A binder for the peptidase A2 domain-containing protein from bacteria faces a chemically mixed site. Exposed strand edges offer backbone hydrogen bonds, aromatic and aliphatic side chains offer greasy surface, and charged groups lie among them. The problem was to suit all of these with one 80-residue minibinder. Every structure and binding outcome here was predicted by a model rather than measured.

The target sequence was: MNFPYAKVTDISRFPNYKRTLPWIRFGIFNPLSPKKIIYPLGLVDSGSDITFVTHEIGEQLGYDIASVEKGEVIGVGGGNIDVYFHKVGIIVENIKNNKDLYKFVDLIGFTYKDFPLSMPQQTAILGTMGFFNHLNVCFKFPAQITIAQ

The starting binder was: MTDEEKRELAELIREAAKKHGLDSSKSRFPIIEDEDDDDDLNSITFDPKRRNLIVQIGDYKYILDKNGRWRVAGWLEVDQ

This is the structural model for those sequences.
Amino acid sequence: MNFPYAKVTDISRFPNYKRTLPWIRFGIFNPLSPKKIIYPLGLVDSGSDITFVTHEIGEQLGYDIASVEKGEVIGVGGGNIDVYFHKVGIIVENIKNNKDLYKFVDLIGFTYKDFPLSMPQQTAILGTMGFFNHLNVCFKFPAQITIAQ
Amino acid sequence: MTDEEKRELAELIREAAKKHGLDSSKSRFPIIEDEDDDDDLNSITFDPKRRNLIVQIGDYKYILDKNGRWRVAGWLEVDQ
Repeated sequence: MNFPYAKVTDISRFPNYKRTLPWIRFGIFNPLSPKKIIYPLGLVDSGSDITFVTHEIGEQLGYDIASVEKGEVIGVGGGNIDVYFHKVGIIVENIKNNKDLYKFVDLIGFTYKDFPLSMPQQTAILGTMGFFNHLNVCFKFPAQITIAQ
Repeated sequence: MTDEEKRELAELIREAAKKHGLDSSKSRFPIIEDEDDDDDLNSITFDPKRRNLIVQIGDYKYILDKNGRWRVAGWLEVDQ
């Protein structure tokens, strides 16, 4: 299954910057309420030990984020983030062509606060636990990311 | 989208953010270039509960939060 690298133009100020980033759209759901699926963009990050997403996603999926013991504190971009691990469903699919689908449940972190300004602008980080431990990933920069089970 | 269209879009977003008391200058607005997608601006809306400015362009949703952070949420939520 192939995903293009995200071609991003930063336009808040001139001159515009262009970036080629390993951001993929993936599905996330609560196994207790599987009819609601959210499709955020995630950074495919082989340098992260965990997979985690913003608290807004966890709230939209009906999780009580802090109902569990606080998990790993992530020092990304010079800030610490409290993370709370829950059982969460992940879907890797082509949204425009759903013939190929990889689906699994794992421990996925939700943040308690907004990501700090120093973090990348995606709403999810796809790391070793909750992504690479289920999937084989090949980075074919600058064109595509190949994902297989 | 042309560079001129991106400049016009940036001005529309800045004006909308200012209208709702948000600072759009703290982080860069990260527009996704997708040749297979419609690049037309669909909407700029404000969520008063979260104090988020929400910008929809084609299949992509962009969120400016109350702390001035731009995020790319992608295509939101489908009920099965």

In the starting model, the binder's I31 and E33 paired through their backbones with the target's T9 and K7, while its first helix lay against I11 and F14. Its later strands and tail reached the target's L41, E56 and I37. Each step tested a binder mutation against the running best.

The first step, Q to I at position 56, left the design about as likely to bind, by the model. Neither side chain at this strand position made a steady contact with the target, so the extra hydrophobicity apparently found no partner. The starting design remained the running best.

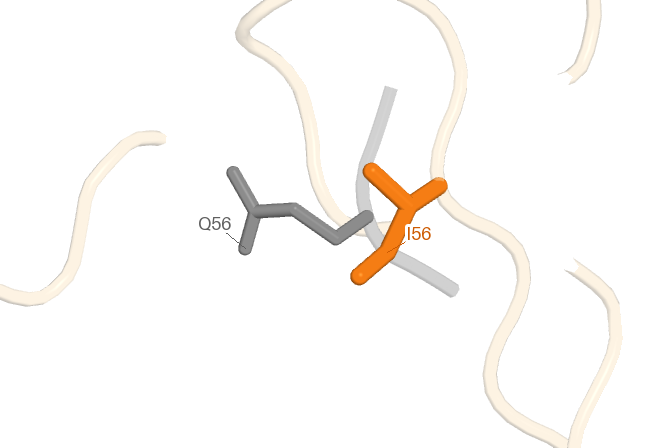
Q to I at position 56, with the old side chain gray and the new one orange; target residues, blue in these close-ups, are too distant to appear. The close-ups each come from a single predicted structure, whose polar contacts are dashed; the text goes by what most predictions agree on, which may be fewer bonds.

E to I at position 77 also made no real difference to the predicted chance of binding. In this tail loop, glutamate had rested against the target's K36, whereas isoleucine lay against Y39 and paired its backbone with I37. One set of contacts seemed to replace another, and the mutation was dropped.

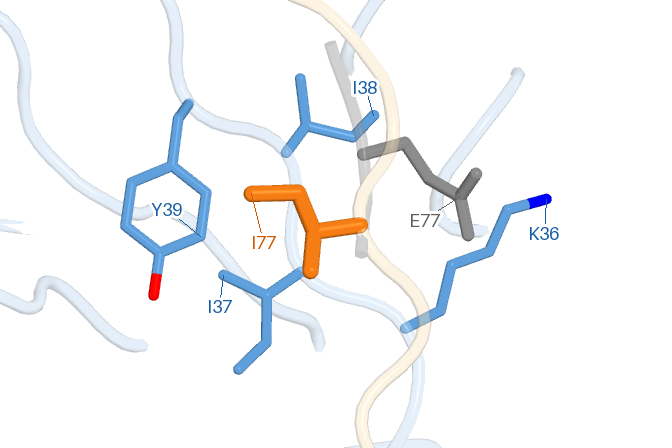
E to I at position 77, near the target's K36, I37, I38 and Y39.

With F to R at position 29, the model judged binding far less likely. The loop phenylalanine had covered the target's I11 and formed a backbone hydrogen bond with it. The variant could not be placed reliably, perhaps because a charged, flexible side chain suited that greasy spot poorly. Phenylalanine stayed.

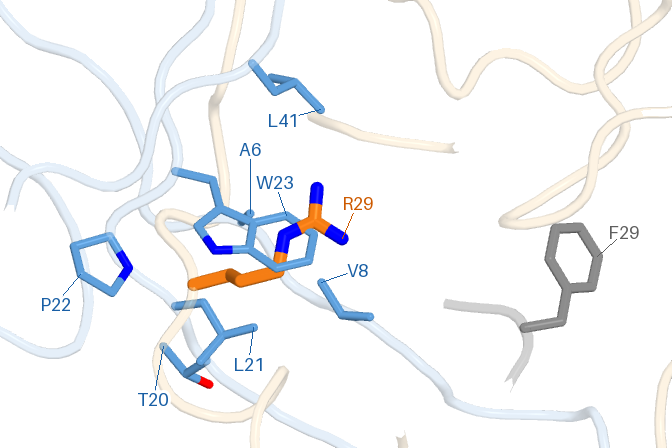
F to R at position 29, laid onto the earlier pose, with target residues including V8, W23 and L41.

L to H at position 76 made the design more likely to bind, by the model. Leucine, in the tail loop, had only grazed the target's I38. Histidine donated a hydrogen bond to the backbone of I37 and lay against Y39, suggesting that a polar ring could use both kinds of partner. Next door, the binder's W75 gained contact with the target's I95. This became the running best.

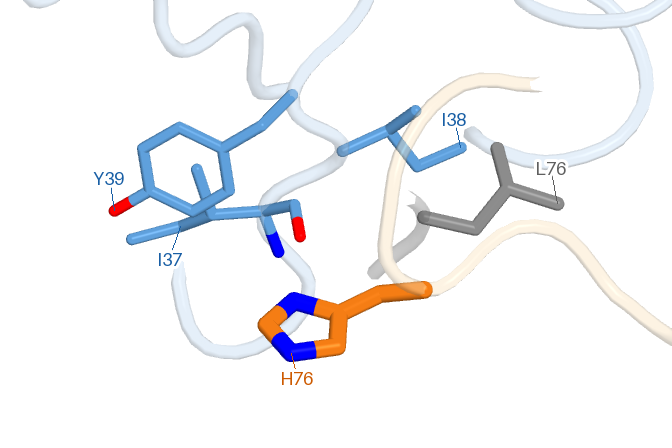
L to H at position 76, beside the target's I37, I38 and Y39.

Next came E to F at position 77, which lowered the predicted likelihood of binding. In the new running best, this glutamate hydrogen-bonded to the target's Q60. Phenylalanine had no polar group to offer and settled against K36 and I38 instead, evidently a poor exchange. It was discarded.

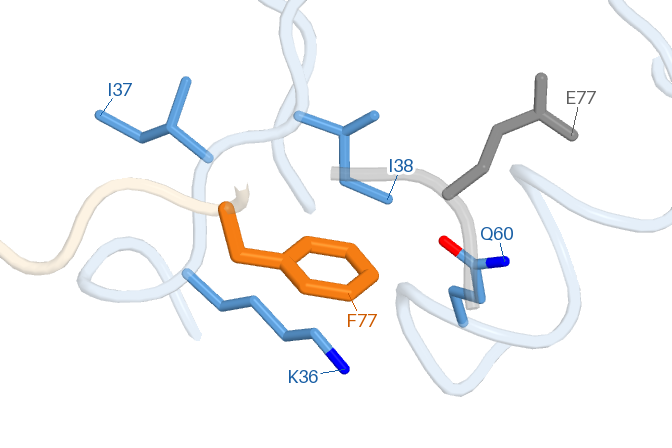
E to F at position 77, the old binder laid onto the new pose, with the target's K36, I37, I38 and Q60.

After G to K at position 74, binding was far less likely in the model. The loop glycine had sat just within reach of the target's R25, I38, Y39 and P40. The variant yielded no trustworthy complex, so crowding, repulsion from R25 and lost backbone freedom were only possible explanations. Glycine was retained.

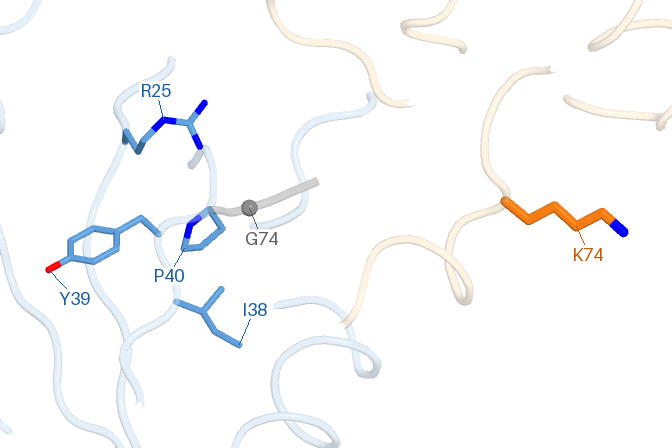
G to K at position 74, laid onto the earlier pose, with the target's R25, I38, Y39 and P40.

Y to K at position 60 likewise left the design far less likely to bind, by the model. This strand tyrosine had only brushed the target's R25 and L41, too little to explain why the variant found no dependable placement. The ring may have supported the binder's fold, or lysine may have been unwelcome near R25. Tyrosine stayed.

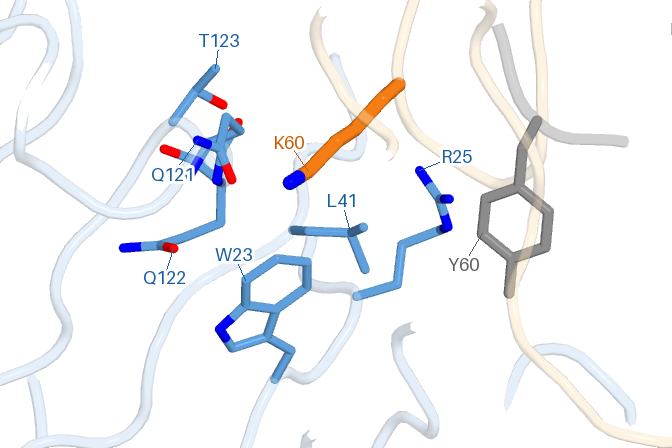
Y to K at position 60, laid onto the earlier pose, with target residues including W23, R25 and L41.

The model rated R to S at position 71 less likely to bind. From its strand, arginine had formed a salt bridge with the target's E56 and leaned on T123. Short, neutral serine scarcely reached Q121 and T123. The binder's R50 picked up a salt bridge to E56, but that apparently did not compensate, and R71 was kept.

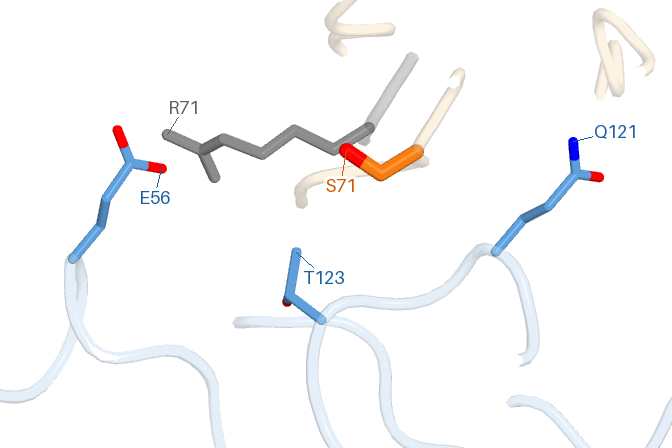
R to S at position 71, with the target's E56, Q121 and T123.

E to Y at position 77 reduced the modelled chance of binding. Tyrosine lost the hydrogen bond to the target's Q60 and only skimmed I37 and I38, while the binder's H76 came away from Y39. Both aromatic replacements had now given up Q60, which suggested that this contact mattered once H76 was present. Glutamate remained.

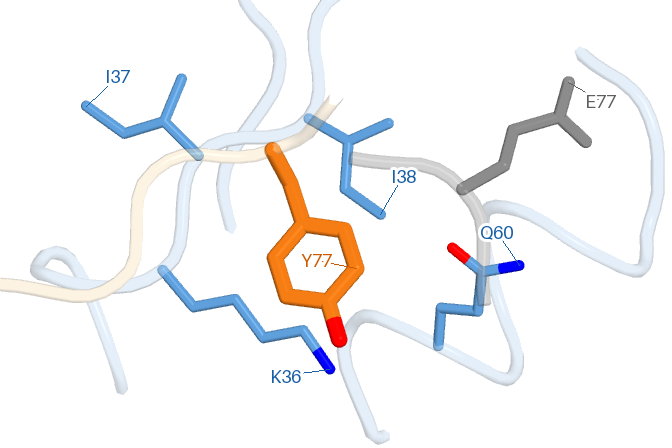
E to Y at position 77, the old binder laid onto the new pose, with the target's K36, I37, I38 and Q60.

With D to I at position 3, the design was neither more nor less likely to bind, by the model. Isoleucine, early in the first helix, made fuller contact with the target's N16 than aspartate had, and the binder's K6 reached P15. These peripheral additions seemed to count for little and were not carried forward.

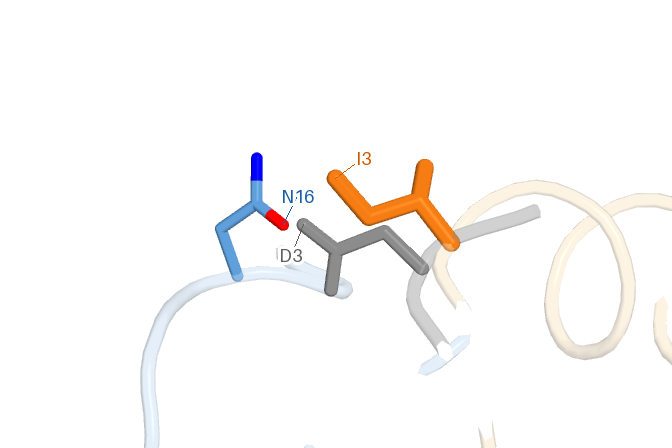
D to I at position 3, beside the target's N16.

I to H at position 31 made binding less likely in the prediction. Histidine preserved the strand's backbone pairing with the target's T9 and still touched I11. However, the binder shifted, and its P30 and I32 lost the target's W23. A branched hydrophobic side chain probably seated this strand better, so isoleucine stayed.

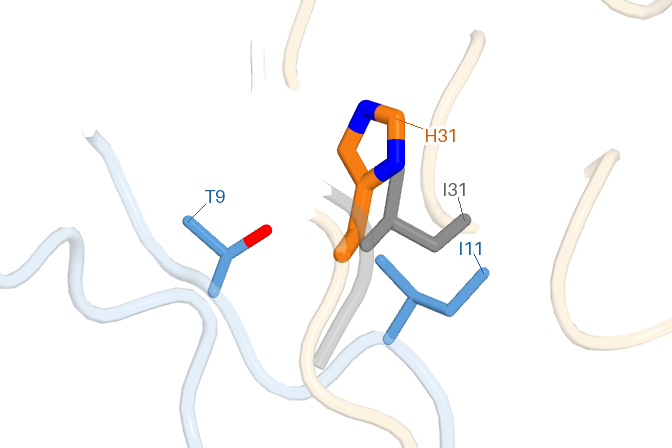
I to H at position 31, with the target's T9 and I11.

For W to R at position 75, the model found binding far less likely. The loop tryptophan had spread across the target's R25, Y39 and I95 while pairing its backbone with Y39. No reliable complex emerged with arginine, which plausibly removed a broad aromatic surface and brought like charge toward R25. The mutation was rejected.

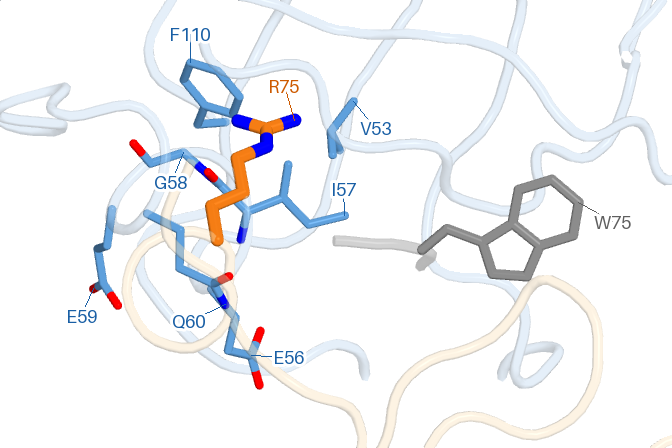
W to R at position 75, laid onto the earlier pose, with target residues including E56, I57 and Q60.

D to N at position 65 made the design far more likely to bind, by the model. This strand aspartate had sat close to the target's D114, negative beside negative. Asparagine, nearly the same shape but neutral, hydrogen-bonded to D114 instead. A repulsion appeared to have become an attraction, and this variant took over as the running best.

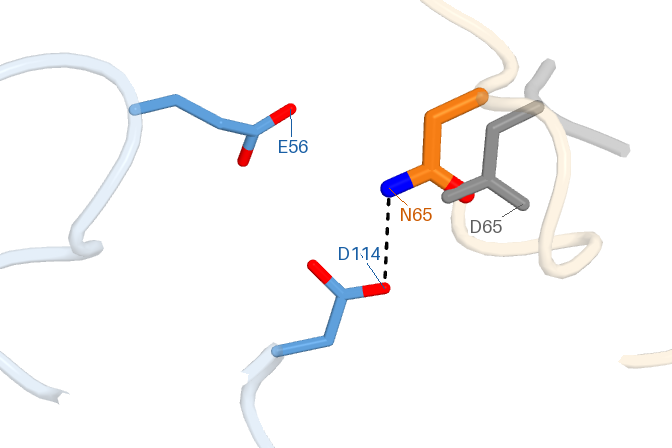
D to N at position 65, with the target's E56 and D114.

R to K at position 7 left the predicted likelihood of binding essentially unchanged. The helix arginine had rested on the target's F14, while lysine held no steady contact. That interaction therefore looked dispensable, although the running best kept its arginine.

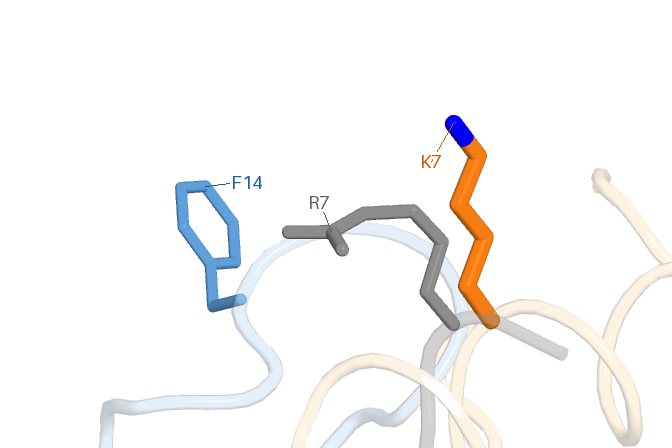
R to K at position 7, near the target's F14.

N to H at position 65 produced a design that the model considered far less likely to bind. Histidine hydrogen-bonded to the target's E56 in place of D114, and the binder's N67 and R69 lost D114 too. Removing the negative charge was evidently not enough; the compact amide seemed to hold this cluster together. Asparagine was retained.

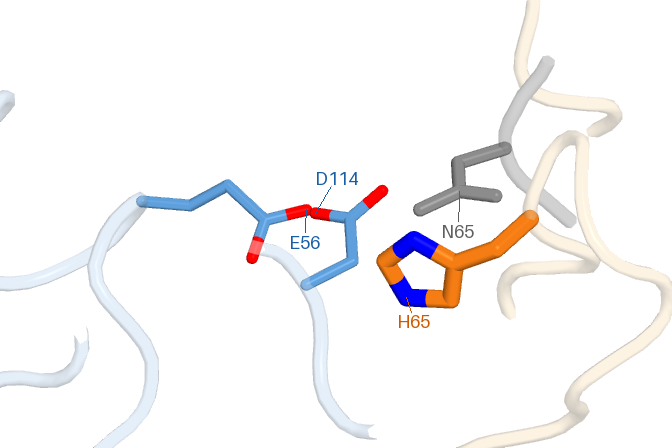
N to H at position 65, with the target's E56 and D114.

With E to P at position 33, the chance of binding fell, by the model. Glutamate had paired its backbone with the target's K7, hydrogen-bonded to T9 and formed a salt bridge with K18. Proline, lacking both a backbone NH and a charge, merely touched K7. Any of these losses could have contributed, and glutamate stayed.

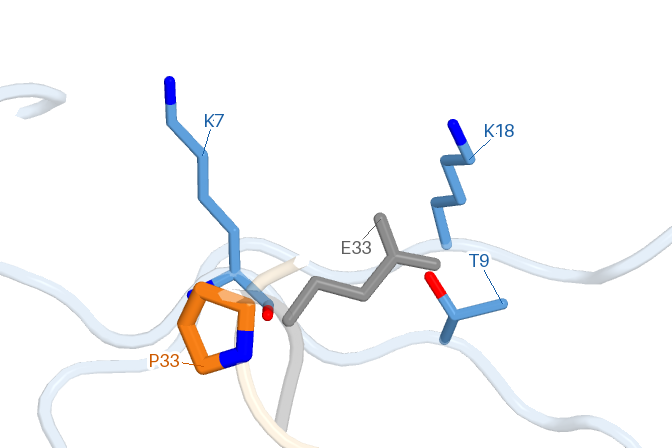
E to P at position 33, with the target's K7, T9 and K18.

H to L at position 76, a return to the original residue, made predicted binding far less likely. Histidine had lain against the target's Y39, whereas leucine hardly reached I37, I38 or Y39. The binder's N67 and R69 also lost the target's D114, hinting that this loop influenced how the wider interface sat. Histidine was kept.

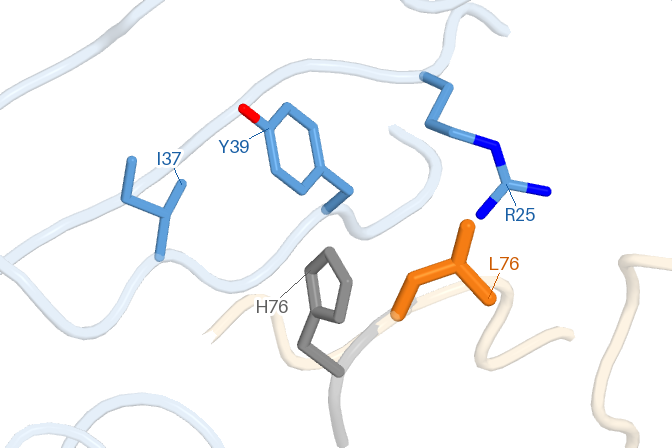
H to L at position 76, with the target's R25, I37 and Y39.

K to R at position 6 left the design more likely to bind, by the model. Both helix side chains touched the target's I11 and N16 and sat near the like-charged K18. Contact with T9 passed from this position to the binder's I31, while its R28 lost a salt bridge to the target's D10. The contacts did not clearly explain the gain, but this became the running best.

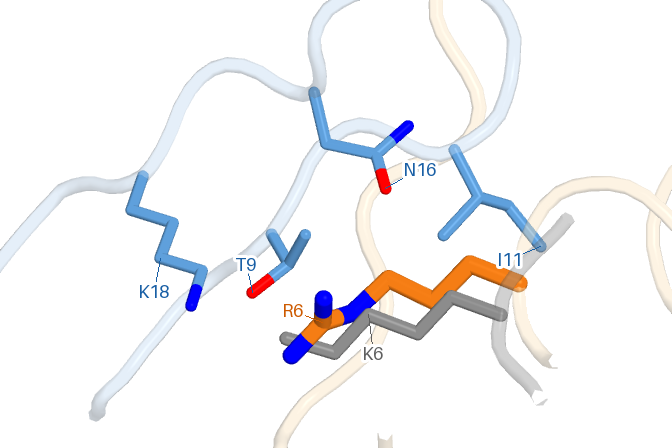
K to R at position 6, with the target's T9, I11, N16 and K18.

The model found binding less likely after W to Y at position 75. Tyrosine kept the backbone pairing with the target's Y39 and the contacts with R25 and Y39, but lost I95. An aromatic ring apparently did part of the job, with the larger indole needed to span the patch. Tryptophan stayed.

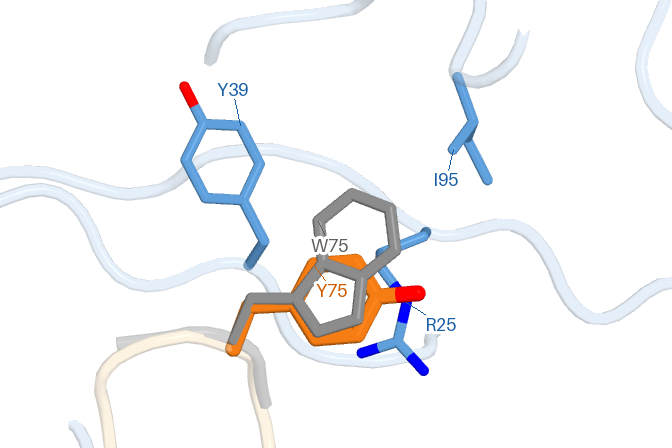
W to Y at position 75, with the target's R25, Y39 and I95.

The best design overall carried L to H at position 76, D to N at position 65 and K to R at position 6. By the model, it was far more likely to bind than the start, with a confidently predicted interface.

Its sequence was: MTDEERRELAELIREAAKKHGLDSSKSRFPIIEDEDDDDDLNSITFDPKRRNLIVQIGDYKYILNKNGRWRVAGWHEVDQ

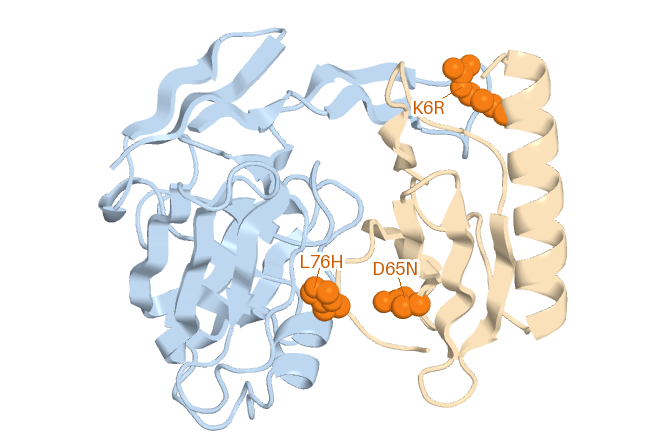
The final complex, with the target pale blue, the binder pale orange and the side chains that differ from the start as orange spheres.

The predictions favored a binder strand paired with the target's K7 and T9, with hydrophobic F29 and I31 covering the target's I11 and glutamate at position 33. At the target's acidic patch, they favored a small neutral amide at binder position 65 for D114 and arginine at 71 for E56. In the tail loop, they favored tryptophan at 75 across the target's R25, Y39 and I95, histidine at 76 against Y39, and glutamate at 77 reaching Q60. Arginine was preferred to lysine at binder position 6, for unclear reasons.

They disfavored aspartate or histidine at position 65, proline in the paired strand, aromatic side chains at 77, and positive charges replacing the binder's F29, Y60, G74 or W75.